A phenylalanine, with an arginine beside it and methionine and leucine side chains nearby, marks the site on this target, an RNA polymerase sigma-70 region 2 domain-containing protein from the Terrabacteria group. The binder is an 81-residue minibinder that meets the site with its second and third helices.

Target sequence: MLQITEELVEKLRNKDEEAFQKIYNAYVKLIYHIAYSYTYNKEDAEDIVSEVFMKVMHSIHSYQENGKFKEWISMITRNVSLNFITRDKNKDIFKDDERIQKEKCNHSSNNEMIMMFEEFLDKDTTSIMILRFIYNYKFKDIAVILNMTIGKVQSLYYDGLDKLRKVY

Starting binder sequence: STEDEFDELIDLLDNFLKTPTDPEIKDEAETAKILAKIGKVLMKKAVKKNPKKAKKIRKRFRKFMRHLRKKLKRLKKLEAQ

In silico complex, binder last:
């Protein structure tokens, strides 16, 4: 596992290519998993990954190394993901043609399981379900990723399962 | 049929849950069983709502089942450790 040191952070602030590559390789999978858990779309998650790294390069100047880099980059990823979703909704308000395009985007090949979650669960509960069940994150890791207590993560997860159980 | 495939998966999960397991592994298997039951219900509703797309709908839910089978395989590996 990559150790985040003050030296590495300073190299990243100075746009060192090797430092960037180390951070990219260590975190791209986590960033993608978070982004996918909110967008349910491979192409959108990939776009968010790129946007996150651009934002990391700007925000690293204000980052103080304190052993919480994973939490920090996860917070950025969640915020970028939520903003991405909001931009997409506002785009669809304008015209009937935009509604047709929205329907096409919503019919991506990976949506059946996740449309099940999304229909009955809120966004954070859906994200927890995807991270826990599809990506196999432990509850304590999801708590760090989404900036919640372990108790809240577990509560949302089990309440979400109870809601899903009532479908049948 | 696809309904039979769901029933087979649910039976596999029930059989797995009969053995002593780690509480976390047991919880993940119970979740998979709940999702399999829900998936069967939703697939049947979707086919009834749009019979002309039944083949496409069943194919998508087979992908859903593949994810659950992959989960069960992983849980069996973890239990063997």
């Amino acid at each position: 596992m990559l150790q985040i040191t003050e030296e590495l952070v300073e190299k990243l602030r100075n746009k060192d290519e090797e430092a960037f590559q180390k951070i990219y390789n260590a975190y791209v999978k986590l960033i993608y998993h978070i982004a996918y858990s909110y967008t349910y779309n491979k192409e959108d998650a990939e776009d968010i990954v790129s946007e996150v790294f651009m934002k990391v390069m700007h925000s690293i100047h204000s980052y103080q190394e304190n052993g919480k880099f994973k939490e920090w980059i996860s917070m950025i990823t969640r915020n970028v993901s939520l903003n991405f979703i909001t931009r997409d909704k506002n785009k669809d308000i304008f015209k009937d043609d935009e509604r047709i395009q929205k329907e096409k985007c919503n019919h991506s090949s990976n949506n059946e399981m996740i449309m099940m979650f999304e229909e009955f669960l809120d966004k954070d509960t859906t994200s927890i379900m995807i991270l826990r069940f599809i990506y196999n994150y432990k509850f304590k890791d999801i708590a760090v990723i989404l900036n919640m207590t372990i108790g809240k993560v577990q509560s949302l997860y089990y309440d979400g399962l109870d809601k899903l159980r009532k479908v049948y | 049929s696809t309904e039979d495939e769901f029933d087979e998966l649910i039976d596999l999960l029930d059989n797995f849950l009969k053995t002593p397991t780690d509480p976390e592994i047991k919880d993940e298997a119970e979740t998979a069983k709940i999702l399999a039951k829900i998936g069967k219900v939703l697939m049947k509703k979707a086919v009834k709502k749009n019979p002309k797309k039944a083949k496409k709908i069943r194919k998508r839910f087979r992908k859903f089942m593949r994810h659950l089978r992959k989960k069960l395989k992983r849980l069996k590996k973890l239990e063997a450790q």

That phenylalanine is the target's Phe133. Every target residue discussed here is numbered above 100, and all lower numbers belong to the binder. Each trial makes one replacement in the working design, the best design so far, and is judged against it. The structures and effects described all come from modelling, and none has been checked by experiment.

Trial 1, Leu42→Lys in helix 2, is computed to be favorable. Leucine rests against the target's Met116. Lysine keeps that contact, reaches Tyr168 and forms a salt bridge with Glu119, while the binder's Glu24 loses its bridge to Arg132. A long aliphatic stem with a charged tip probably suits this spot, where nonpolar surface meets an acid. Lys42 enters the working design.

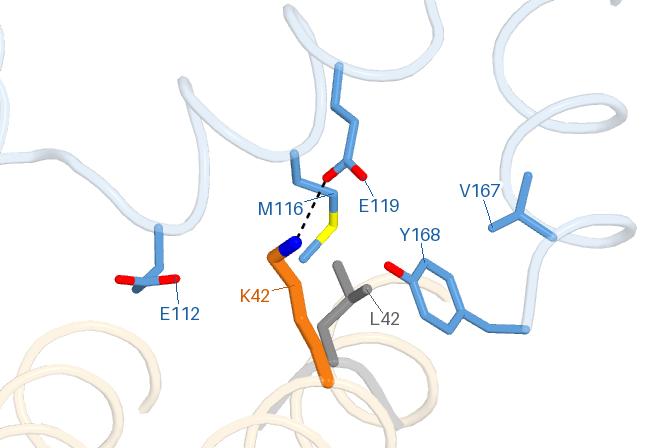
Leu42→Lys beside the target's Met116, Glu119 and Tyr168, with the old side chain in gray, the new one in orange and target residues in blue. Here and below, any dashes link polar atoms that lie close in one sampled model; some don't hold up in repeat predictions, and the text doesn't count them.

In trial 2, Arg60→Glu in helix 3 is computed to be unfavorable. Arginine lies against the target's Glu112 and pairs with its charge, whereas glutamate only grazes Glu112 and Asn110. The likely cost is the lost salt bridge, together with two negative charges brought near each other. Arg60 stays.

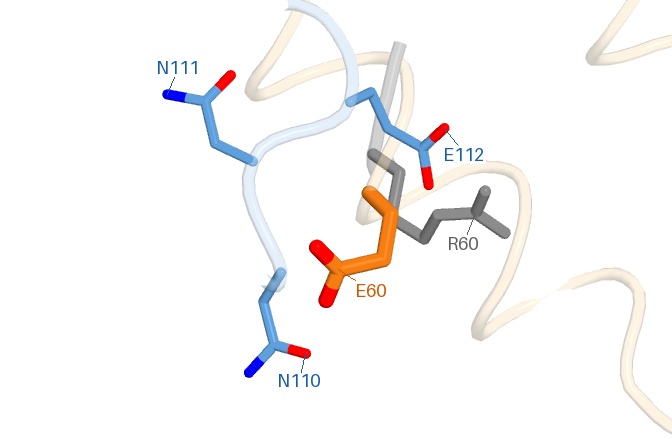
Arg60→Glu with the target's Asn110, Asn111 and Glu112.

Trial 3 makes Lys42→Met, and the computed effect is unfavorable. Methionine still touches Met116 but gives up Tyr168 and the salt bridge to Glu119. Since both leucine and methionine fare worse than lysine, the positive charge appears to be what matters here, and Lys42 is retained.

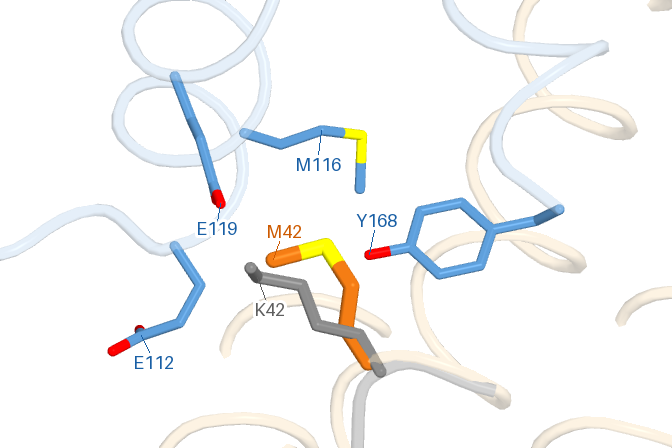
Lys42→Met near the target's Met116, Glu119 and Tyr168.

Ala32→Met, in helix 2, is computed to be unfavorable in trial 4. Both side chains contact Phe133, so the extra length finds no new partner. Farther along the helix, Val41 and Lys42 lose contact with the target's Tyr168 as Lys37 gains it. The larger residue may be nudging the helix out of place. Alanine remains.

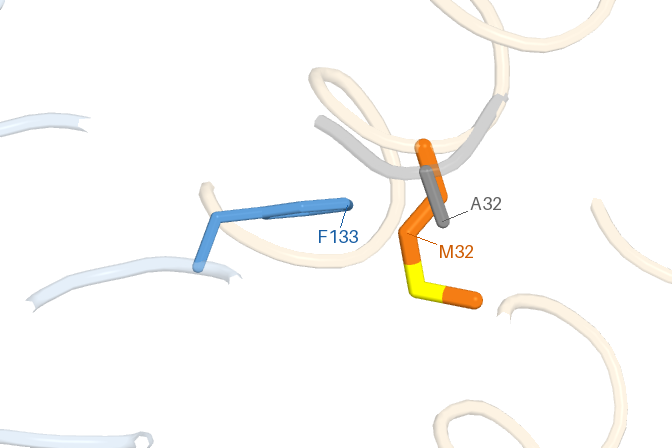
Ala32→Met next to the target's Phe133.

Trial 5, Lys71→Met in helix 3, is computed to be strongly unfavorable. Lysine lies against Phe133 and donates hydrogen bonds to that residue's backbone and to Asn136. Methionine preserves the nonpolar contact but can make neither bond, and the binder's Ala32 and Leu68 also come away from Phe133. This suggests that the lysine's amino group anchors the surrounding packing. Lys71 is kept.

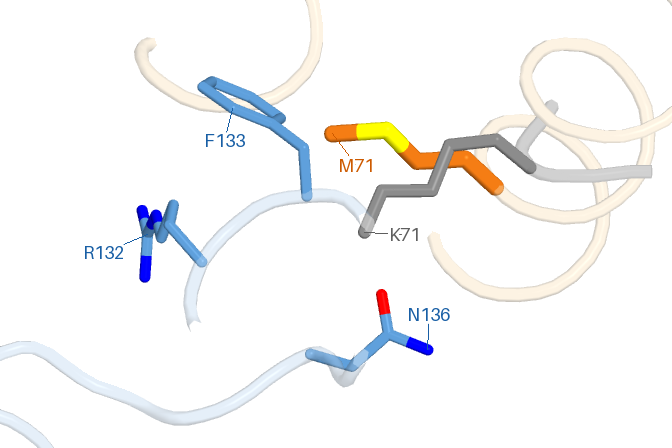
Lys71→Met with the target's Arg132, Phe133 and Asn136.

For trial 6, Arg74→Phe in helix 3, the computed result is about neutral. Arginine touches Asn136 and hydrogen-bonds to it, while the phenyl ring offers contact alone. That bond seems to add little, perhaps because water can satisfy the same groups. The working design keeps Arg74.

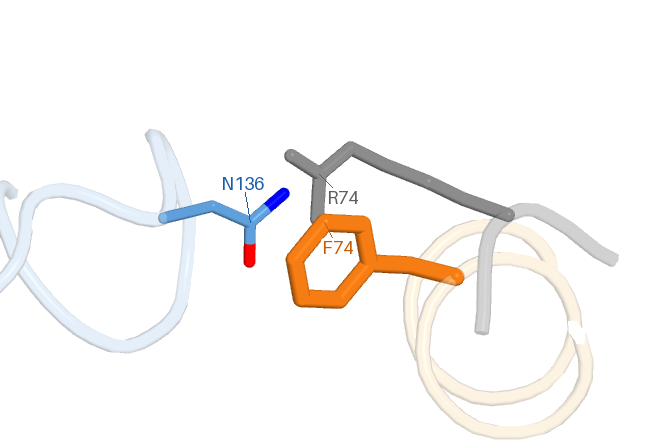
Arg74→Phe beside the target's Asn136.

Trial 7 introduces Asp27→Asn in helix 2 and is computed to make little difference. The amide retains aspartate's hydrogen bond to the target's Tyr158, though it no longer packs against that residue, and Glu24 regains its salt bridge with Arg132. A negative charge at position 27 thus looks dispensable. With no clear gain, Asp27 stays.

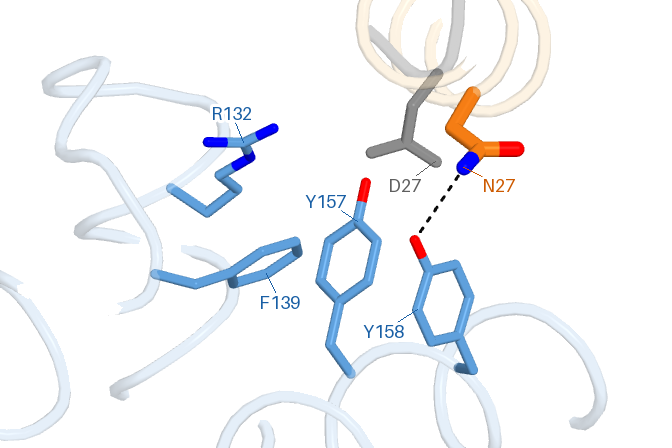
Asp27→Asn among the target's Arg132, Tyr157 and Tyr158.

In trial 8, Ile34→Val in helix 2 is computed to be roughly neutral. Isoleucine contacts Arg165, and valine adds Leu164 and Tyr168. Meanwhile Tyr168 loses the binder's Val41 and Lys42 and picks up Lys37, so the gains and losses may cancel. The replacement is set aside.

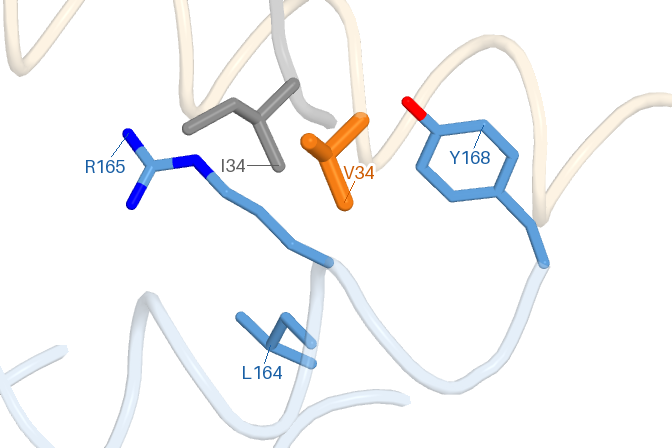
Ile34→Val with the target's Leu164, Arg165 and Tyr168.

Trial 9 is Phe64→Arg in helix 3, computed to be highly unfavorable. The phenyl ring spans the target's Glu112, Met113 and Met116. With arginine, the complex cannot be modelled reliably, so no new contacts can be described. Pushing a charge against two methionines plausibly disrupts the hydrophobic center, even with an acid close by. Phe64 remains.

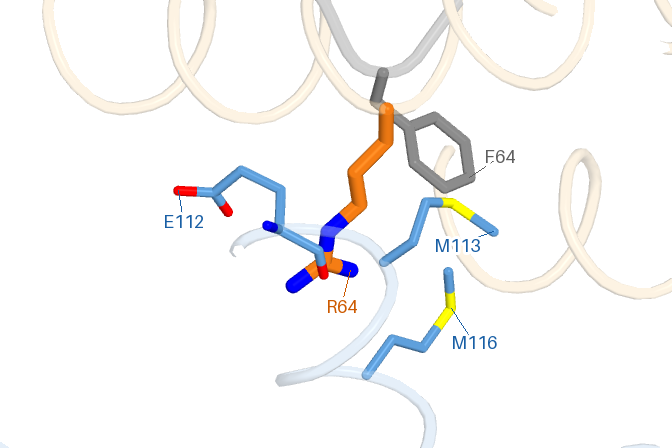
Phe64→Arg and the target's Glu112, Met113 and Met116.

Leu35→Tyr, the helix 2 replacement of trial 10, is computed to be unfavorable by a wide margin. Leucine fits among Met113, Phe117 and Phe133, whereas tyrosine touches only the two phenylalanines. On helix 3, Phe61 separates from Glu112 and Leu68 from Met113. The pocket is probably too tight or too nonpolar for a ring bearing a hydroxyl. Leu35 is retained.

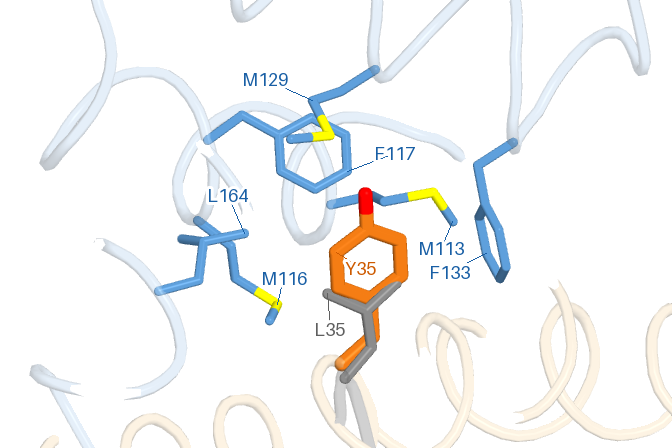
Leu35→Tyr among the target's Met113, Phe117 and Phe133.

Trial 11 makes Phe61→Trp in helix 3, which is computed to be favorable. Phenylalanine contacts only Glu112, and the larger indole extends to Met116 as well. Elsewhere, Lys37 takes over from Lys42 in touching Tyr168. Better coverage of the methionine is the likely benefit, and Trp61 joins Lys42 in the working design.

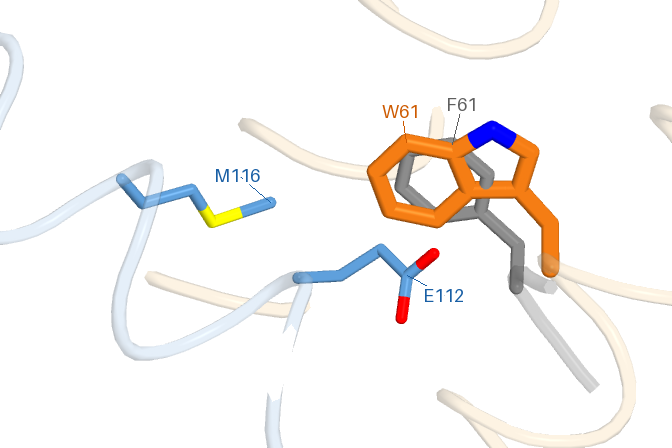
Phe61→Trp beside the target's Glu112 and Met116.

In trial 12, Thr31→Val in helix 2 has essentially no computed effect. Threonine sits against Phe133 and Leu161 and hydrogen-bonds to Tyr157. Valine, similar in shape, gives up the bond and adds contact with Phe117. Salt bridges also appear from Glu28 to Arg132 and from Glu30 to Arg165, while Ile38 leaves Leu164. These exchanges appear to balance, and Thr31 stays.

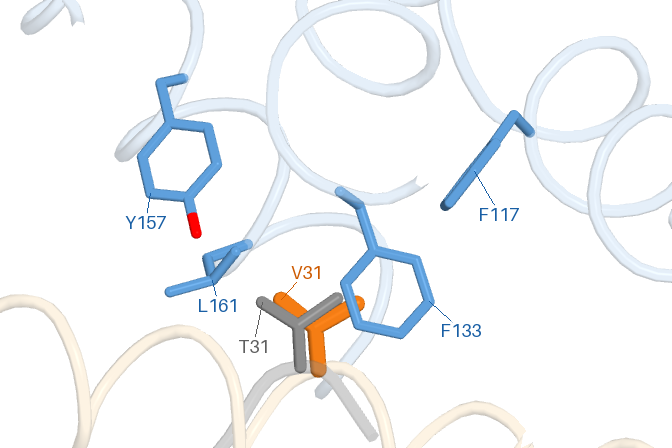
Thr31→Val with the target's Phe117, Phe133, Tyr157 and Leu161.

Trial 13 repeats Ile34→Val, now with Trp61 present, and is again computed to be about neutral. In this background isoleucine touches Leu164, Arg165 and Tyr168, and valine keeps the first two. Across both trials, the extra methyl group seems to matter little. The working design retains Ile34.

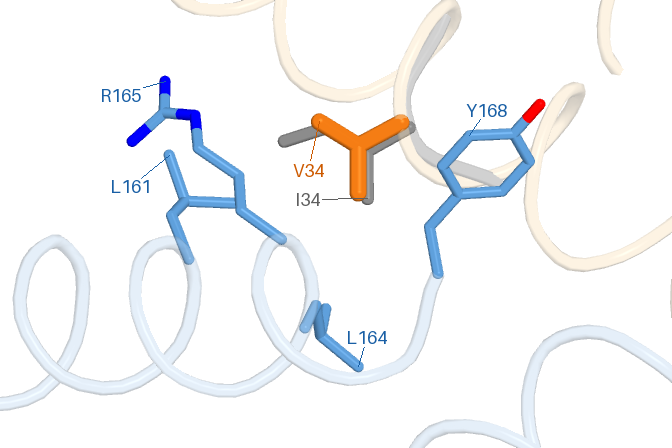
Ile34→Val near the target's Leu161, Leu164, Arg165 and Tyr168.

With Ile38→Leu in helix 2, trial 14 is computed to leave the design about level. Both isomers contact Met116, Val167 and Tyr168, and leucine trades Leu164 for Phe120. One hydrophobic partner apparently stands in for the other. The replacement is not carried forward.

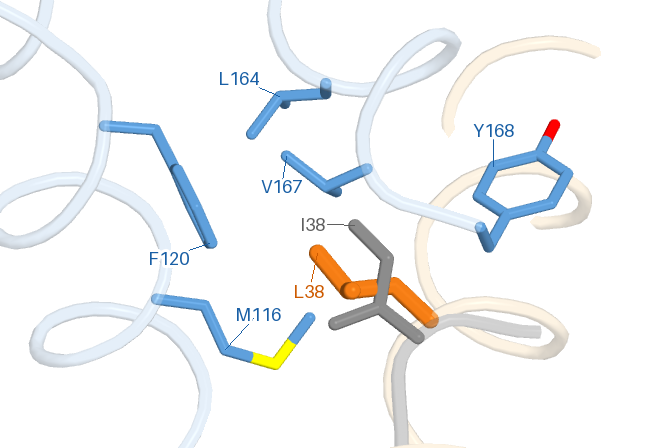
Ile38→Leu among the target's Met116, Phe120, Leu164, Val167 and Tyr168.

Trial 15, His67→Thr in helix 3, is computed to be close to neutral. Histidine here touches the target's Ser109 and hydrogen-bonds to its backbone, while threonine leans on Met113 instead. A small nonpolar contact may be worth about as much as the polar one it displaces. His67 stays.

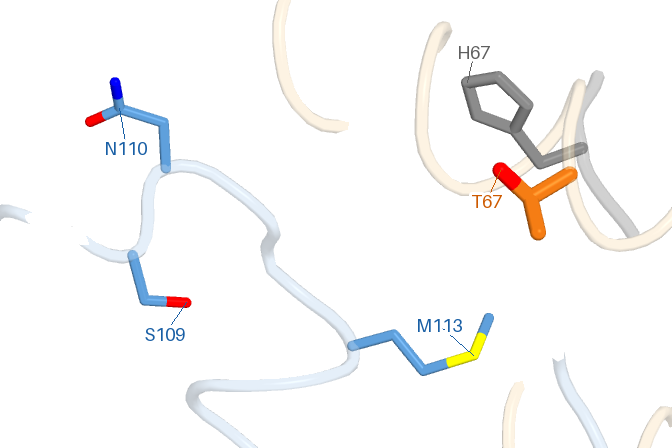
His67→Thr with the target's Ser109, Asn110 and Met113.

In trial 16, Ile38→Val is computed to be favorable. Valine meets the same target residues as isoleucine, namely Met116, Leu164, Val167 and Tyr168, so the contacts do not explain the gain. Given that leucine brings no benefit, one possibility is that a smaller side chain fits with less crowding. Val38 is adopted alongside Lys42 and Trp61.

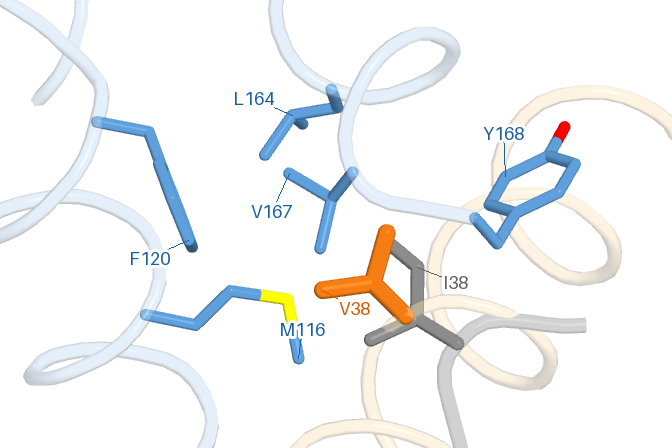
Ile38→Val among the target's Met116, Leu164, Val167 and Tyr168.

His67→Val, in trial 17, is computed to change little. In the current working design histidine only brushes Met113, and valine packs against it more fully. As with threonine, that contact brings no clear advantage, which suggests that position 67 is peripheral. Histidine is kept.

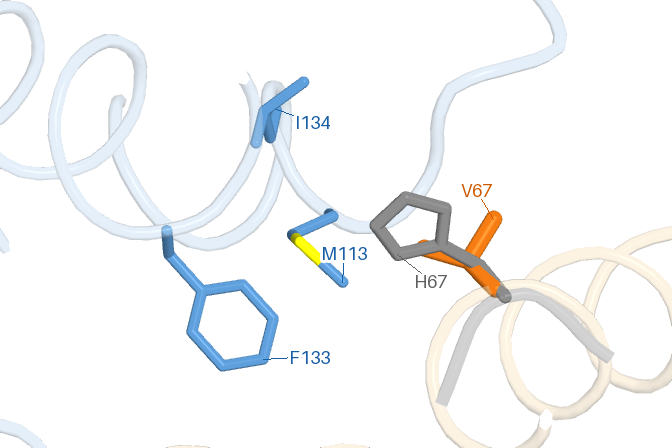
His67→Val near the target's Met113, Phe133 and Ile134.

Trial 18 makes Thr31→His, and the result is computed to be unfavorable. Histidine keeps the contacts with Phe133 and Leu161 and the hydrogen bond to Tyr157, and adds packing against Met129 and Tyr157. The binder's Asp27 also gains interactions with Arg132 and Tyr157. These added contacts do not account for the decline. Because valine is tolerated, the cost may lie in burying a larger polar ring. Thr31 remains.

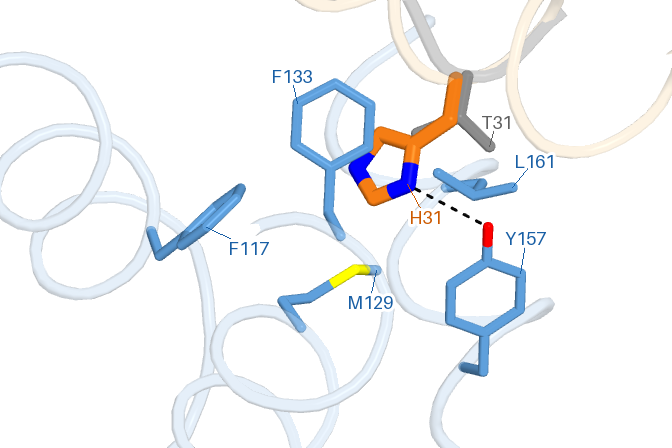
Thr31→His with the target's Met129, Phe133, Tyr157 and Leu161.

The best design overall carries Ile38→Val/Leu42→Lys/Phe61→Trp. It is computed to be far more favorable than the starting binder, and its interface is predicted with confidence.

Final binder sequence: STEDEFDELIDLLDNFLKTPTDPEIKDEAETAKILAKVGKVKMKKAVKKNPKKAKKIRKRWRKFMRHLRKKLKRLKKLEAQ

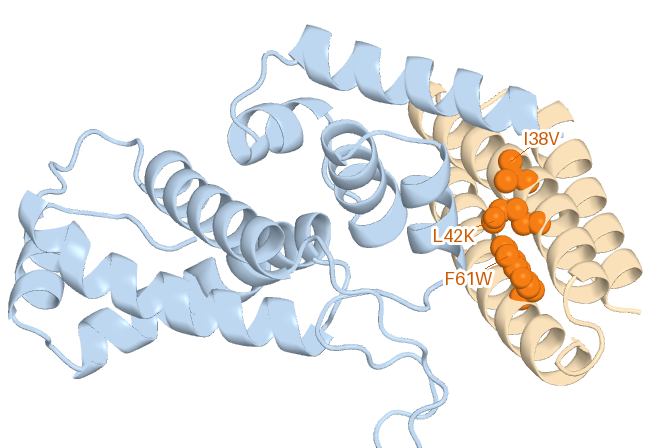
The whole final complex, with the target in pale blue, the binder in pale orange and the side chains of Ile38→Val/Leu42→Lys/Phe61→Trp as orange spheres.

Against this target, the predictions favor a hydrophobic center with carefully sized side chains. On binder helix 2, that means leucine at 35 among Met113, Phe117 and Phe133, alanine at 32 against Phe133, threonine or valine at 31, and valine at 38 facing Met116, Leu164, Val167 and Tyr168. On helix 3, it means phenylalanine at 64 across Met113 and Met116, and tryptophan at 61, where a larger ring reaches Met116.

Around that center, the predictions favor positively charged binder residues with specific partners: Lys42 for Glu119, Arg60 for Glu112, and especially Lys71 for Asn136 and the backbone of Phe133. Positions 27, 34, 67 and 74 tolerate the replacements tried. The models disfavor an acid facing Glu112, a nonpolar substitute for Lys42 or Lys71, arginine at 64, and added bulk at 31, 32 or 35, even when the larger side chain touches more of the target.